Client: My target is a WXG100 family type VII secretion target from an uncultured Microbacterium. What is the site like?

Consultant: It is a long, mostly helical surface, with leucines and alanines among polar and charged residues.

Client: Here is the target: MFDRIDVSLGAMMDAEKSLNDRAQGLEDRASDLADGIAALRATTSGEASDAAVRELQRARQTTLTHAQSLRSNATALESIASVYDQADLSGARAFGES

And the starting minibinder: SRLLERRERRIKRELRADMKRMKEAIERALEENPDITPETRELFLRLFRLVLEDREEFREVNLQVTLSNFREFFRFFYRRRRRRDGSAVRAAA

Folding the sequences together gives this model.
Amino acid sequence: MFDRIDVSLGAMMDAEKSLNDRAQGLEDRASDLADGIAALRATTSGEASDAAVRELQRARQTTLTHAQSLRSNATALESIASVYDQADLSGARAFGES
Amino acid sequence: SRLLERRERRIKRELRADMKRMKEAIERALEENPDITPETRELFLRLFRLVLEDREEFREVNLQVTLSNFREFFRFFYRRRRRRDGSAVRAAA
């Protein structure tokens, strides 16, 4: 049975922050897409314009799905890092190696 | 790894198809609305560029933190914990 590594806690926390920062960026741009789409819908009409707006709406949903994927990975890293941090302290006391 | 390469190729193909479809729809909208304001025309183009940039960013990040990368990341940290435990004992001496 292998334990998770806690010596790389800083690297895991850096990766977690990076994933959350990038997810936030995608979410911000999805908000920009929503604003732009609303402006387009207010100033255009017709089948071709409707189709273009639908493609942009789909792109926005995809961006949000991608952001969620990055946040899920960041949450997984946070859980792993937390478990290893607690286990490292408990393991040191339990093993009596100090 | 082979799984990461297959995933990348699939994602790249799907993204290319999506962007082509969007580009064609925008071009058609611009053609069917010759009286479109310059502001609205620029908005279509800006949003297309925004989506393109978002797709490139996700493709790059997703390759780094896929399930395969996560599993290799996990194995790497497991190996380092075993090595670190031995080194920590030696360094404490």
């Amino acid at each position: 049975m292998f334990d998770r590594i806690d010596v790389s806690l800083g690297a895991m926390m850096d990766a977690e922050k990076s994933l959350n920062d990038r997810a936030q960026g995608l979410e911000d741009r999805a908000s920009d897409l929503a604003d732009g789409i609303a402006a387009l819908r207010a100033t255009t009409s017709g089948e071709a314009s409707d189709a273009a707006v639908r493609e942009l709406q789909r792109a926005r949903q995809t961006t949000l799905t991608h952001a969620q994927s990055l946040r899920s990975n960041a949450t997984a890293l946070e859980s792993i890092a937390s478990v290893y941090d607690q286990a490292d302290l408990s393991g040191a006391r339990a093993f009596g190696e100090s | 790894s082979r799984l990461l390469e297959r995933r990348e190729r699939r994602i790249k193909r799907e993204l290319r198809a999506d962007m082509k479809r969007m580009k064609e729809a925008i071009e058609r909208a611009l053609e069917e609305n010759p009286d479109i304001t310059p502001e609205t025309r620029e908005l279509f183009l800006r949003l297309f560029r925004l989506v393109l940039e978002d797709r490139e960013e996700f493709r790059e990040v997703n390759l780094q933190v896929t399930l395969s990368n996560f599993r290799e990341f996990f194995r790497f940290f497991y190996r380092r914990r075993r090595r670190r435990d031995g080194s920590a004992v030696r360094a404490a001496a």

Consultant: Every structure and outcome I describe is computed, and none is measured.

Client: The first step is Arg28Ala with Val65Thr. Binder Arg28 grazes target Ala48, and Val65 rests on target Leu19.

Consultant: The pair is predicted to be harmless, and the start remains the current lead. Thr65 keeps Leu19 and adds hydrogen bonds to target Asn73, which may only repay the cost of burying a hydroxyl.

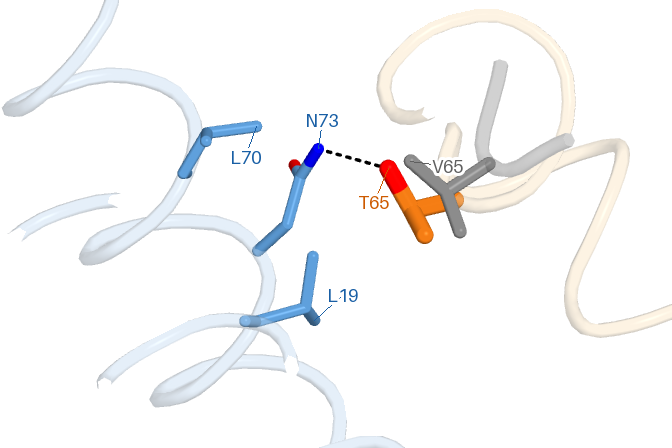
Val65Thr beside target Leu19, Leu70 and Asn73, with the old side chain gray, the new orange and target residues blue. Only one of the repeated predictions is pictured each time, with dashes for its possible hydrogen bonds; a bond that most other predictions lack is treated as absent in the text.

Client: What about Arg21Ala, Val51Asp and Arg80Leu? On the target, Arg21 pairs with Glu55, Val51 touches Leu33 and Ala59, and Arg80 meets Ile5.

Consultant: That variant is predicted to bind far worse, with no reliable placement. Burying aspartate among nonpolar residues is a plausible cause, though the lost salt bridge could contribute.

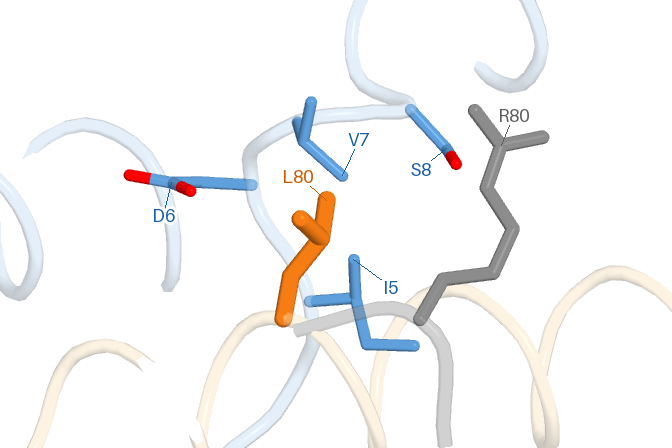
Arg80Leu, overlaid on the earlier pose, near target Ile5 through Ser8.

Client: And Met22Lys, Thr40Asp and Arg55Thr? Met22 lies against target Glu55 and Leu56. Thr40 hydrogen-bonds to target Thr43, and Arg55 to target Thr63 and the Ala59 backbone.

Consultant: Together they are predicted to be very harmful, leaving the pose uncertain. The new charges may disrupt packing, and threonine probably lacks arginine's reach.

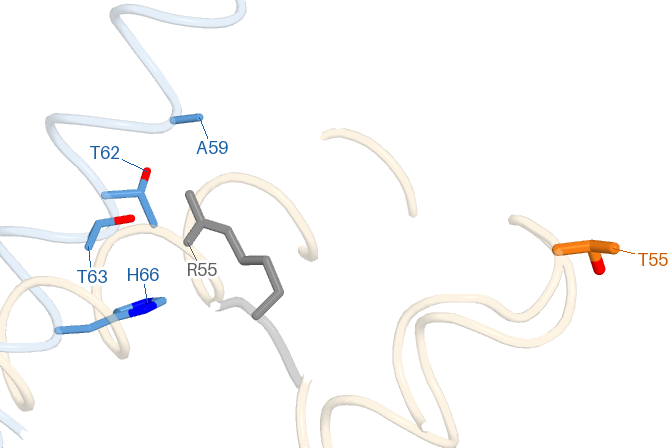
Arg55Thr, overlaid on the earlier pose, with target Ala59, Thr62, Thr63 and His66.

Client: Next come Val51Lys and Phe70Tyr. Val51 sits on target Leu33 and Ala59, Phe70 on target Ala76, Leu77 and Ile80.

Consultant: This is a far poorer predicted binder, without a dependable pose. Both charges tried at position 51 accompany large losses, suggesting a nonpolar requirement, although neither comes alone.

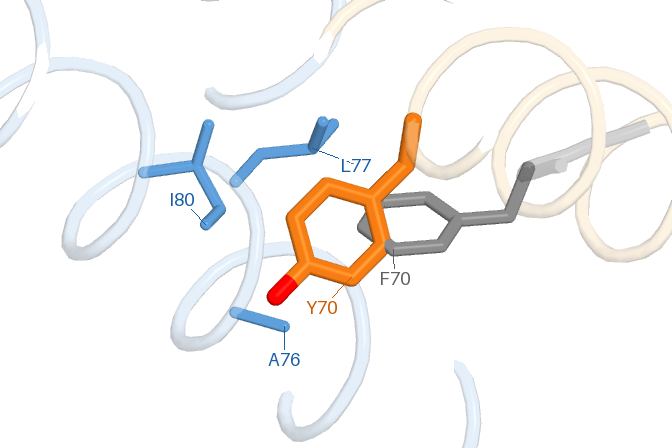
Phe70Tyr with target Ala76, Leu77 and Ile80.

Client: How about Ala25Val and Ile26Val? Ala25 nestles against target Ala52, which Ile26 only brushes.

Consultant: Predicted binding is much worse. Val25 touches target Ala52 and Glu55, Val26 has no lasting contact, and the binder shifts, pulling its Phe44 off target Leu56. Extra bulk at position 25 may wedge the helices apart.

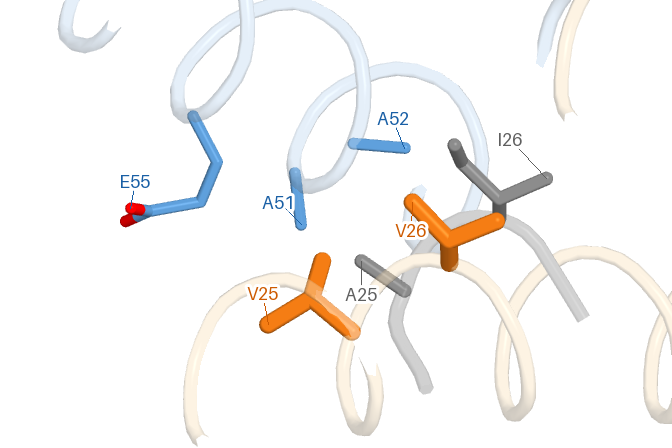
Ala25Val and Ile26Val with target Ala51, Ala52 and Glu55.

Client: Then Val61Ile and Phe77Ala? Val61 contacts target Arg22 and Leu70, while Phe77 covers target Ala11 and Met12.

Consultant: Predicted binding is about the same, so the start stays. Ile61 keeps both partners, while Ala77 merely skims target Tyr84 in a shifted pose. The ring at position 77 seems dispensable.

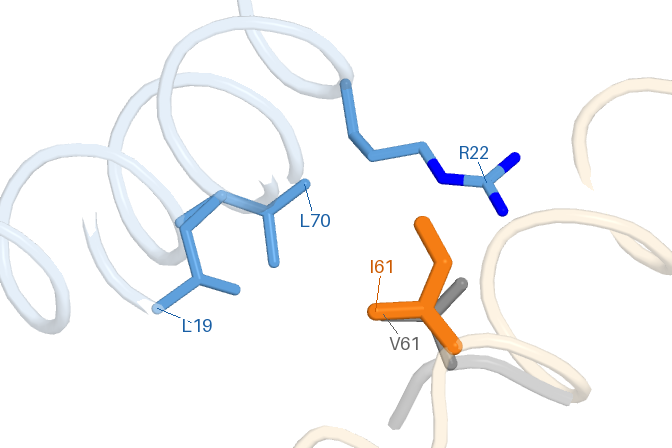
Val61Ile with target Leu19, Arg22 and Leu70.

Client: What of Asn33Asp and Arg80Met? Asn33, in the binder's loop, hydrogen-bonds to target Ser49, and Arg80 leans on target Ile5.

Consultant: This is a better predicted binder and becomes the current lead. Asp33 keeps the bond, binder Ala29 also reaches Ser49, and Met80 has no stable partner. A carboxylate may accept serine's hydrogen bond more strongly, but either edit could be responsible.

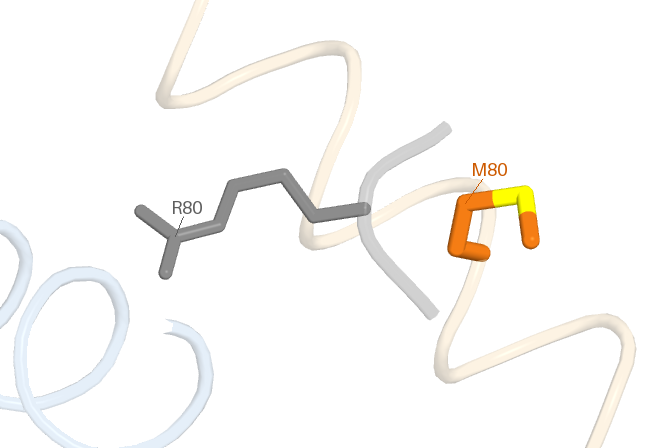
Arg80Met, with the old binder overlaid on the new pose and no target residue near enough to draw.

Client: From there, Leu47Tyr and Phe70Val? Leu47 sits among target Leu33, Gly36, Leu40 and Leu56. Phe70 now touches target Asn73 and Leu77.

Consultant: The step is predicted to be very harmful, and no trustworthy pose emerges. Tyrosine may be too large and polar for that leucine-lined pocket, while valine offers less surface than phenylalanine.

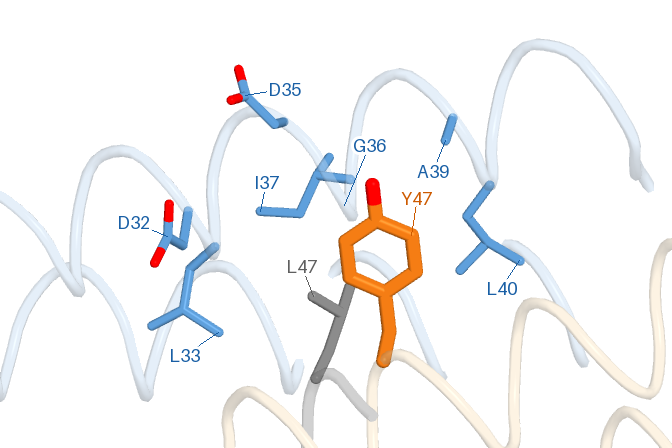
Leu47Tyr with target residues including Leu33, Gly36 and Leu40.

Client: And Met22Leu with Phe77Ala? Met22 contacts target Glu55 and Leu56, and Phe77 now meets target Tyr84.

Consultant: These are predicted to be harmless but are not kept. Leu22 holds the same partners, Ala77 loses touch, and the pose shifts so that binder Phe76 meets Tyr84, perhaps compensating.

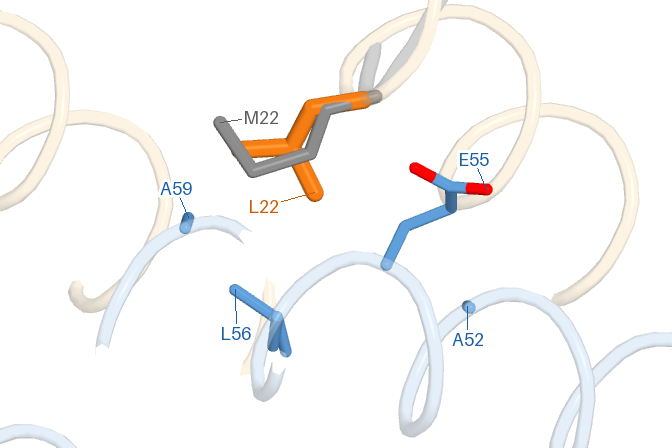
Met22Leu with target Ala52, Glu55, Leu56 and Ala59.

Client: What happens with Ala25Glu and Phe76Tyr? Ala25 faces target Ala52, and Phe76 has no regular partner in the current lead.

Consultant: The design is predicted to bind far worse and cannot be placed reliably. Glutamate may crowd Ala52 and repel target Glu55. As with valine, position 25 seems short of room, though neither edit is isolated.

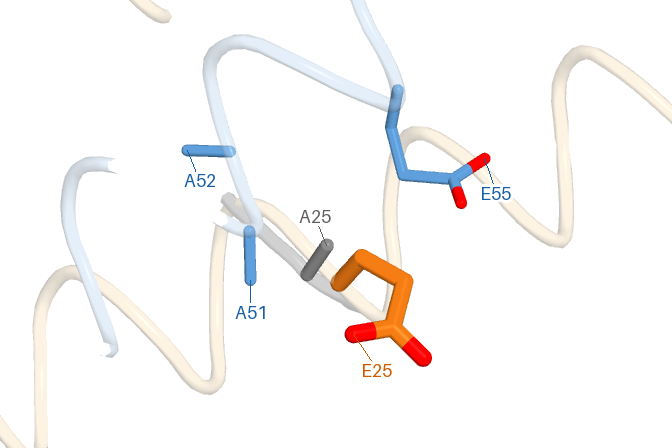
Ala25Glu with target Ala51, Ala52 and Glu55.

Client: Now Leu15Ile, Val65Ala and Ser68Tyr. Leu15 grazes target His66, Val65 touches target Leu19, and Ser68 makes no consistent contact.

Consultant: The trio is predicted to be helpful and joins the current lead. In a shifted pose, Tyr68 lies against target Met12, Ala15 and Leu77 and hydrogen-bonds to the backbone of Ala11 and Met12. Ala65 touches target Leu19 and Asn73, while Ile15 has no steady partner. The ring plausibly fills unused space, with alanine making room, but their shares are unknown.

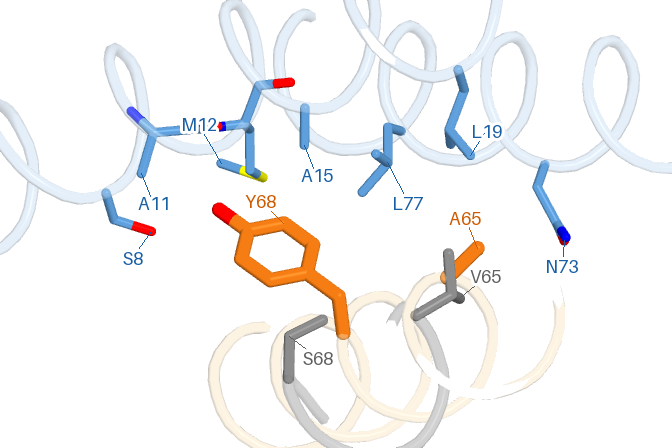
Ser68Tyr and Val65Ala with target residues including Met12, Ala15, Leu19, Asn73 and Leu77.

Client: Next are Asp18Gln and Asn69Ile. Asp18 now forms a salt bridge with target Arg58. Asn69 hydrogen-bonds to target Asn73 and touches Leu77.

Consultant: This version is predicted to bind better, so both edits carry forward. Gln18 contacts target Ala59 and hydrogen-bonds to Thr62, while Ile69 rests on Asn73 and Leu77. Closer packing may outweigh the polar interactions given up.

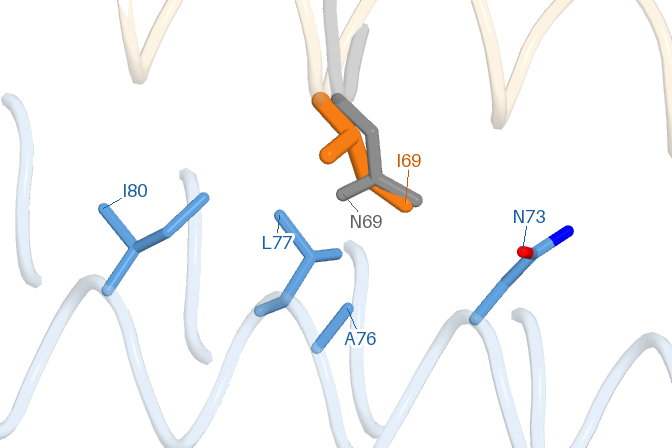
Asn69Ile with target Asn73, Ala76, Leu77 and Ile80.

Client: How do Gln64Arg and Phe76Ile fare? Gln64 has no settled contact, and Phe76 now spans target Val83, Tyr84 and Ala87.

Consultant: Predicted binding hardly changes, and the current lead stands. Arg64 approaches the like-charged target Arg22, while Ile76 keeps Val83 and Tyr84, apparently enough nonpolar contact.

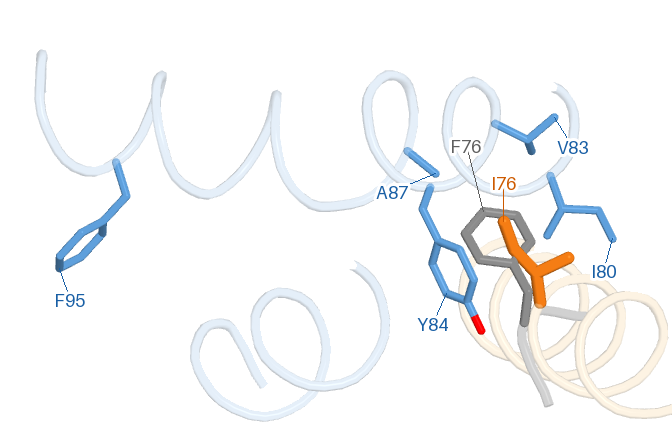
Phe76Ile with target residues including Val83, Tyr84 and Ala87.

Client: And Phe58His, Phe76Val and Arg84Gly? Phe58 lies on target His66, Ser69 and Leu70, Phe76 covers the patch just described, and binder Arg84 has no target partner.

Consultant: That gives a much poorer predicted binder. His58 meets target Leu26 instead, Val76 touches target Ile80 and Tyr84, and Gly84 stays unengaged. Binder Gln18 also loses its packing. Removing the central phenyl ring may be costly, though valine's smaller size or a glycine-loosened helix could matter too.

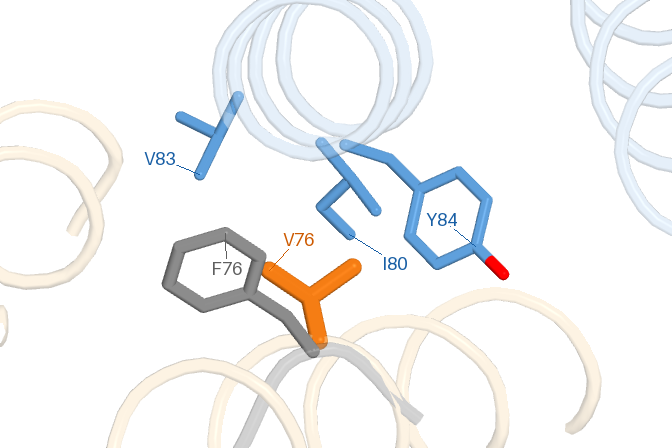
Phe76Val with target Ile80, Val83 and Tyr84, the old binder overlaid on the new pose.

Client: What about Met22Ala and Leu50Lys? Met22 sits against target Glu55 and Leu56, and Leu50 lightly touches target Arg29 and Asp32.

Consultant: They are predicted to be very harmful, with no convincing pose. Alanine probably leaves a gap that methionine or leucine fills, and lysine may be repelled by Arg29.

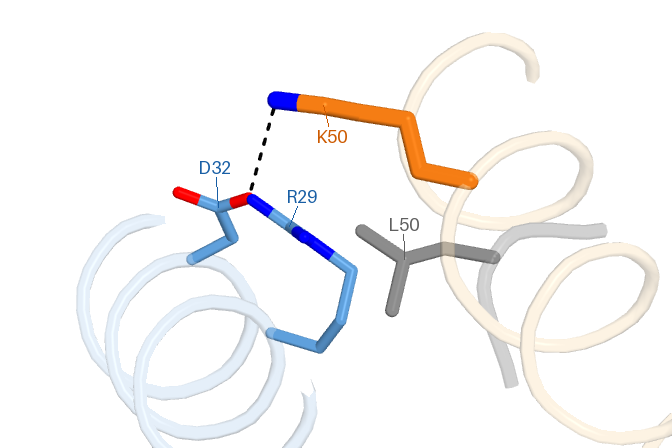
Leu50Lys with target Arg29 and Asp32.

Client: And Glu72Ala with Ala91Leu? Glu72 hydrogen-bonds to target Ser8 and touches Met12, while Ala91, in a loop, lacks a regular contact.

Consultant: The pair is predicted to be harmless but is not adopted. Ala72 meets target Val7 and Ile80, with a backbone hydrogen bond to Tyr84, and Leu91 stays unengaged. Target Phe2 settles against binder Gln64, Ala65 and Tyr68, possibly offsetting the lost contacts.

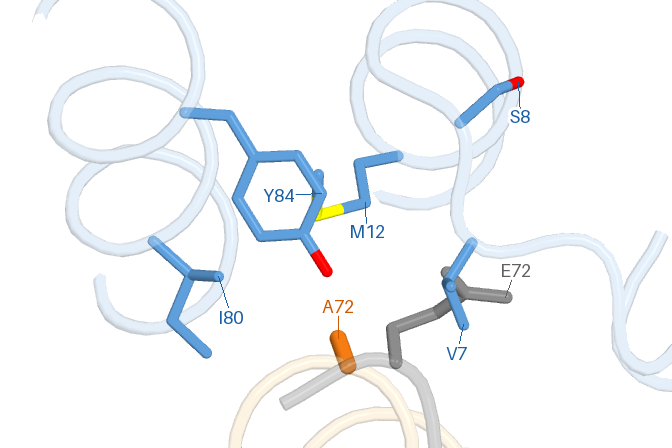
Glu72Ala with target Val7, Ser8, Met12, Ile80 and Tyr84.

Client: Which design comes out best overall?

Consultant: The one carrying Leu15Ile, Asp18Gln, Asn33Asp, Val65Ala, Ser68Tyr, Asn69Ile and Arg80Met. It is predicted to bind far better than the start, with a confidently modelled interface.

Its sequence is: SRLLERRERRIKREIRAQMKRMKEAIERALEEDPDITPETRELFLRLFRLVLEDREEFREVNLQATLYIFREFFRFFYRMRRRRDGSAVRAAA

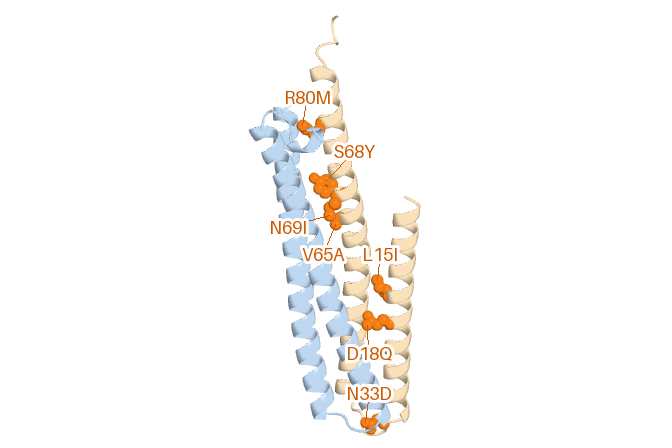
The final complex, with the target pale blue, the binder pale orange and side chains that differ from the start as orange spheres.

Client: So what does this target want from a binder?

Consultant: The predictions favor a long nonpolar stripe. Binder Leu43, Phe44, Leu47 and Val51 cover the patch around target Leu33, Leu40 and Leu56, and binder Phe58 and Val61 meet target Leu70. Position 22 suits methionine or leucine, and position 25 alanine. Farther along, the favored combination is a small residue at 65, tyrosine at 68 and isoleucine at 69, with phenylalanine or isoleucine at 76.

Polar contacts flank that stripe. Binder Gln18, Asp33, Thr40 and Arg55 hydrogen-bond to target Thr62, Ser49, Thr43 and Thr63, respectively. Binder Asp54 and Glu57 pair with target Arg29, Glu57 also with Arg22, and binder Arg21 with target Glu55.

The predictions argue against charge at binder positions 22 or 51, shrinking 22, enlarging 25 or 47, and a polar ring at 58. Each warning is an inference from edits made in combination.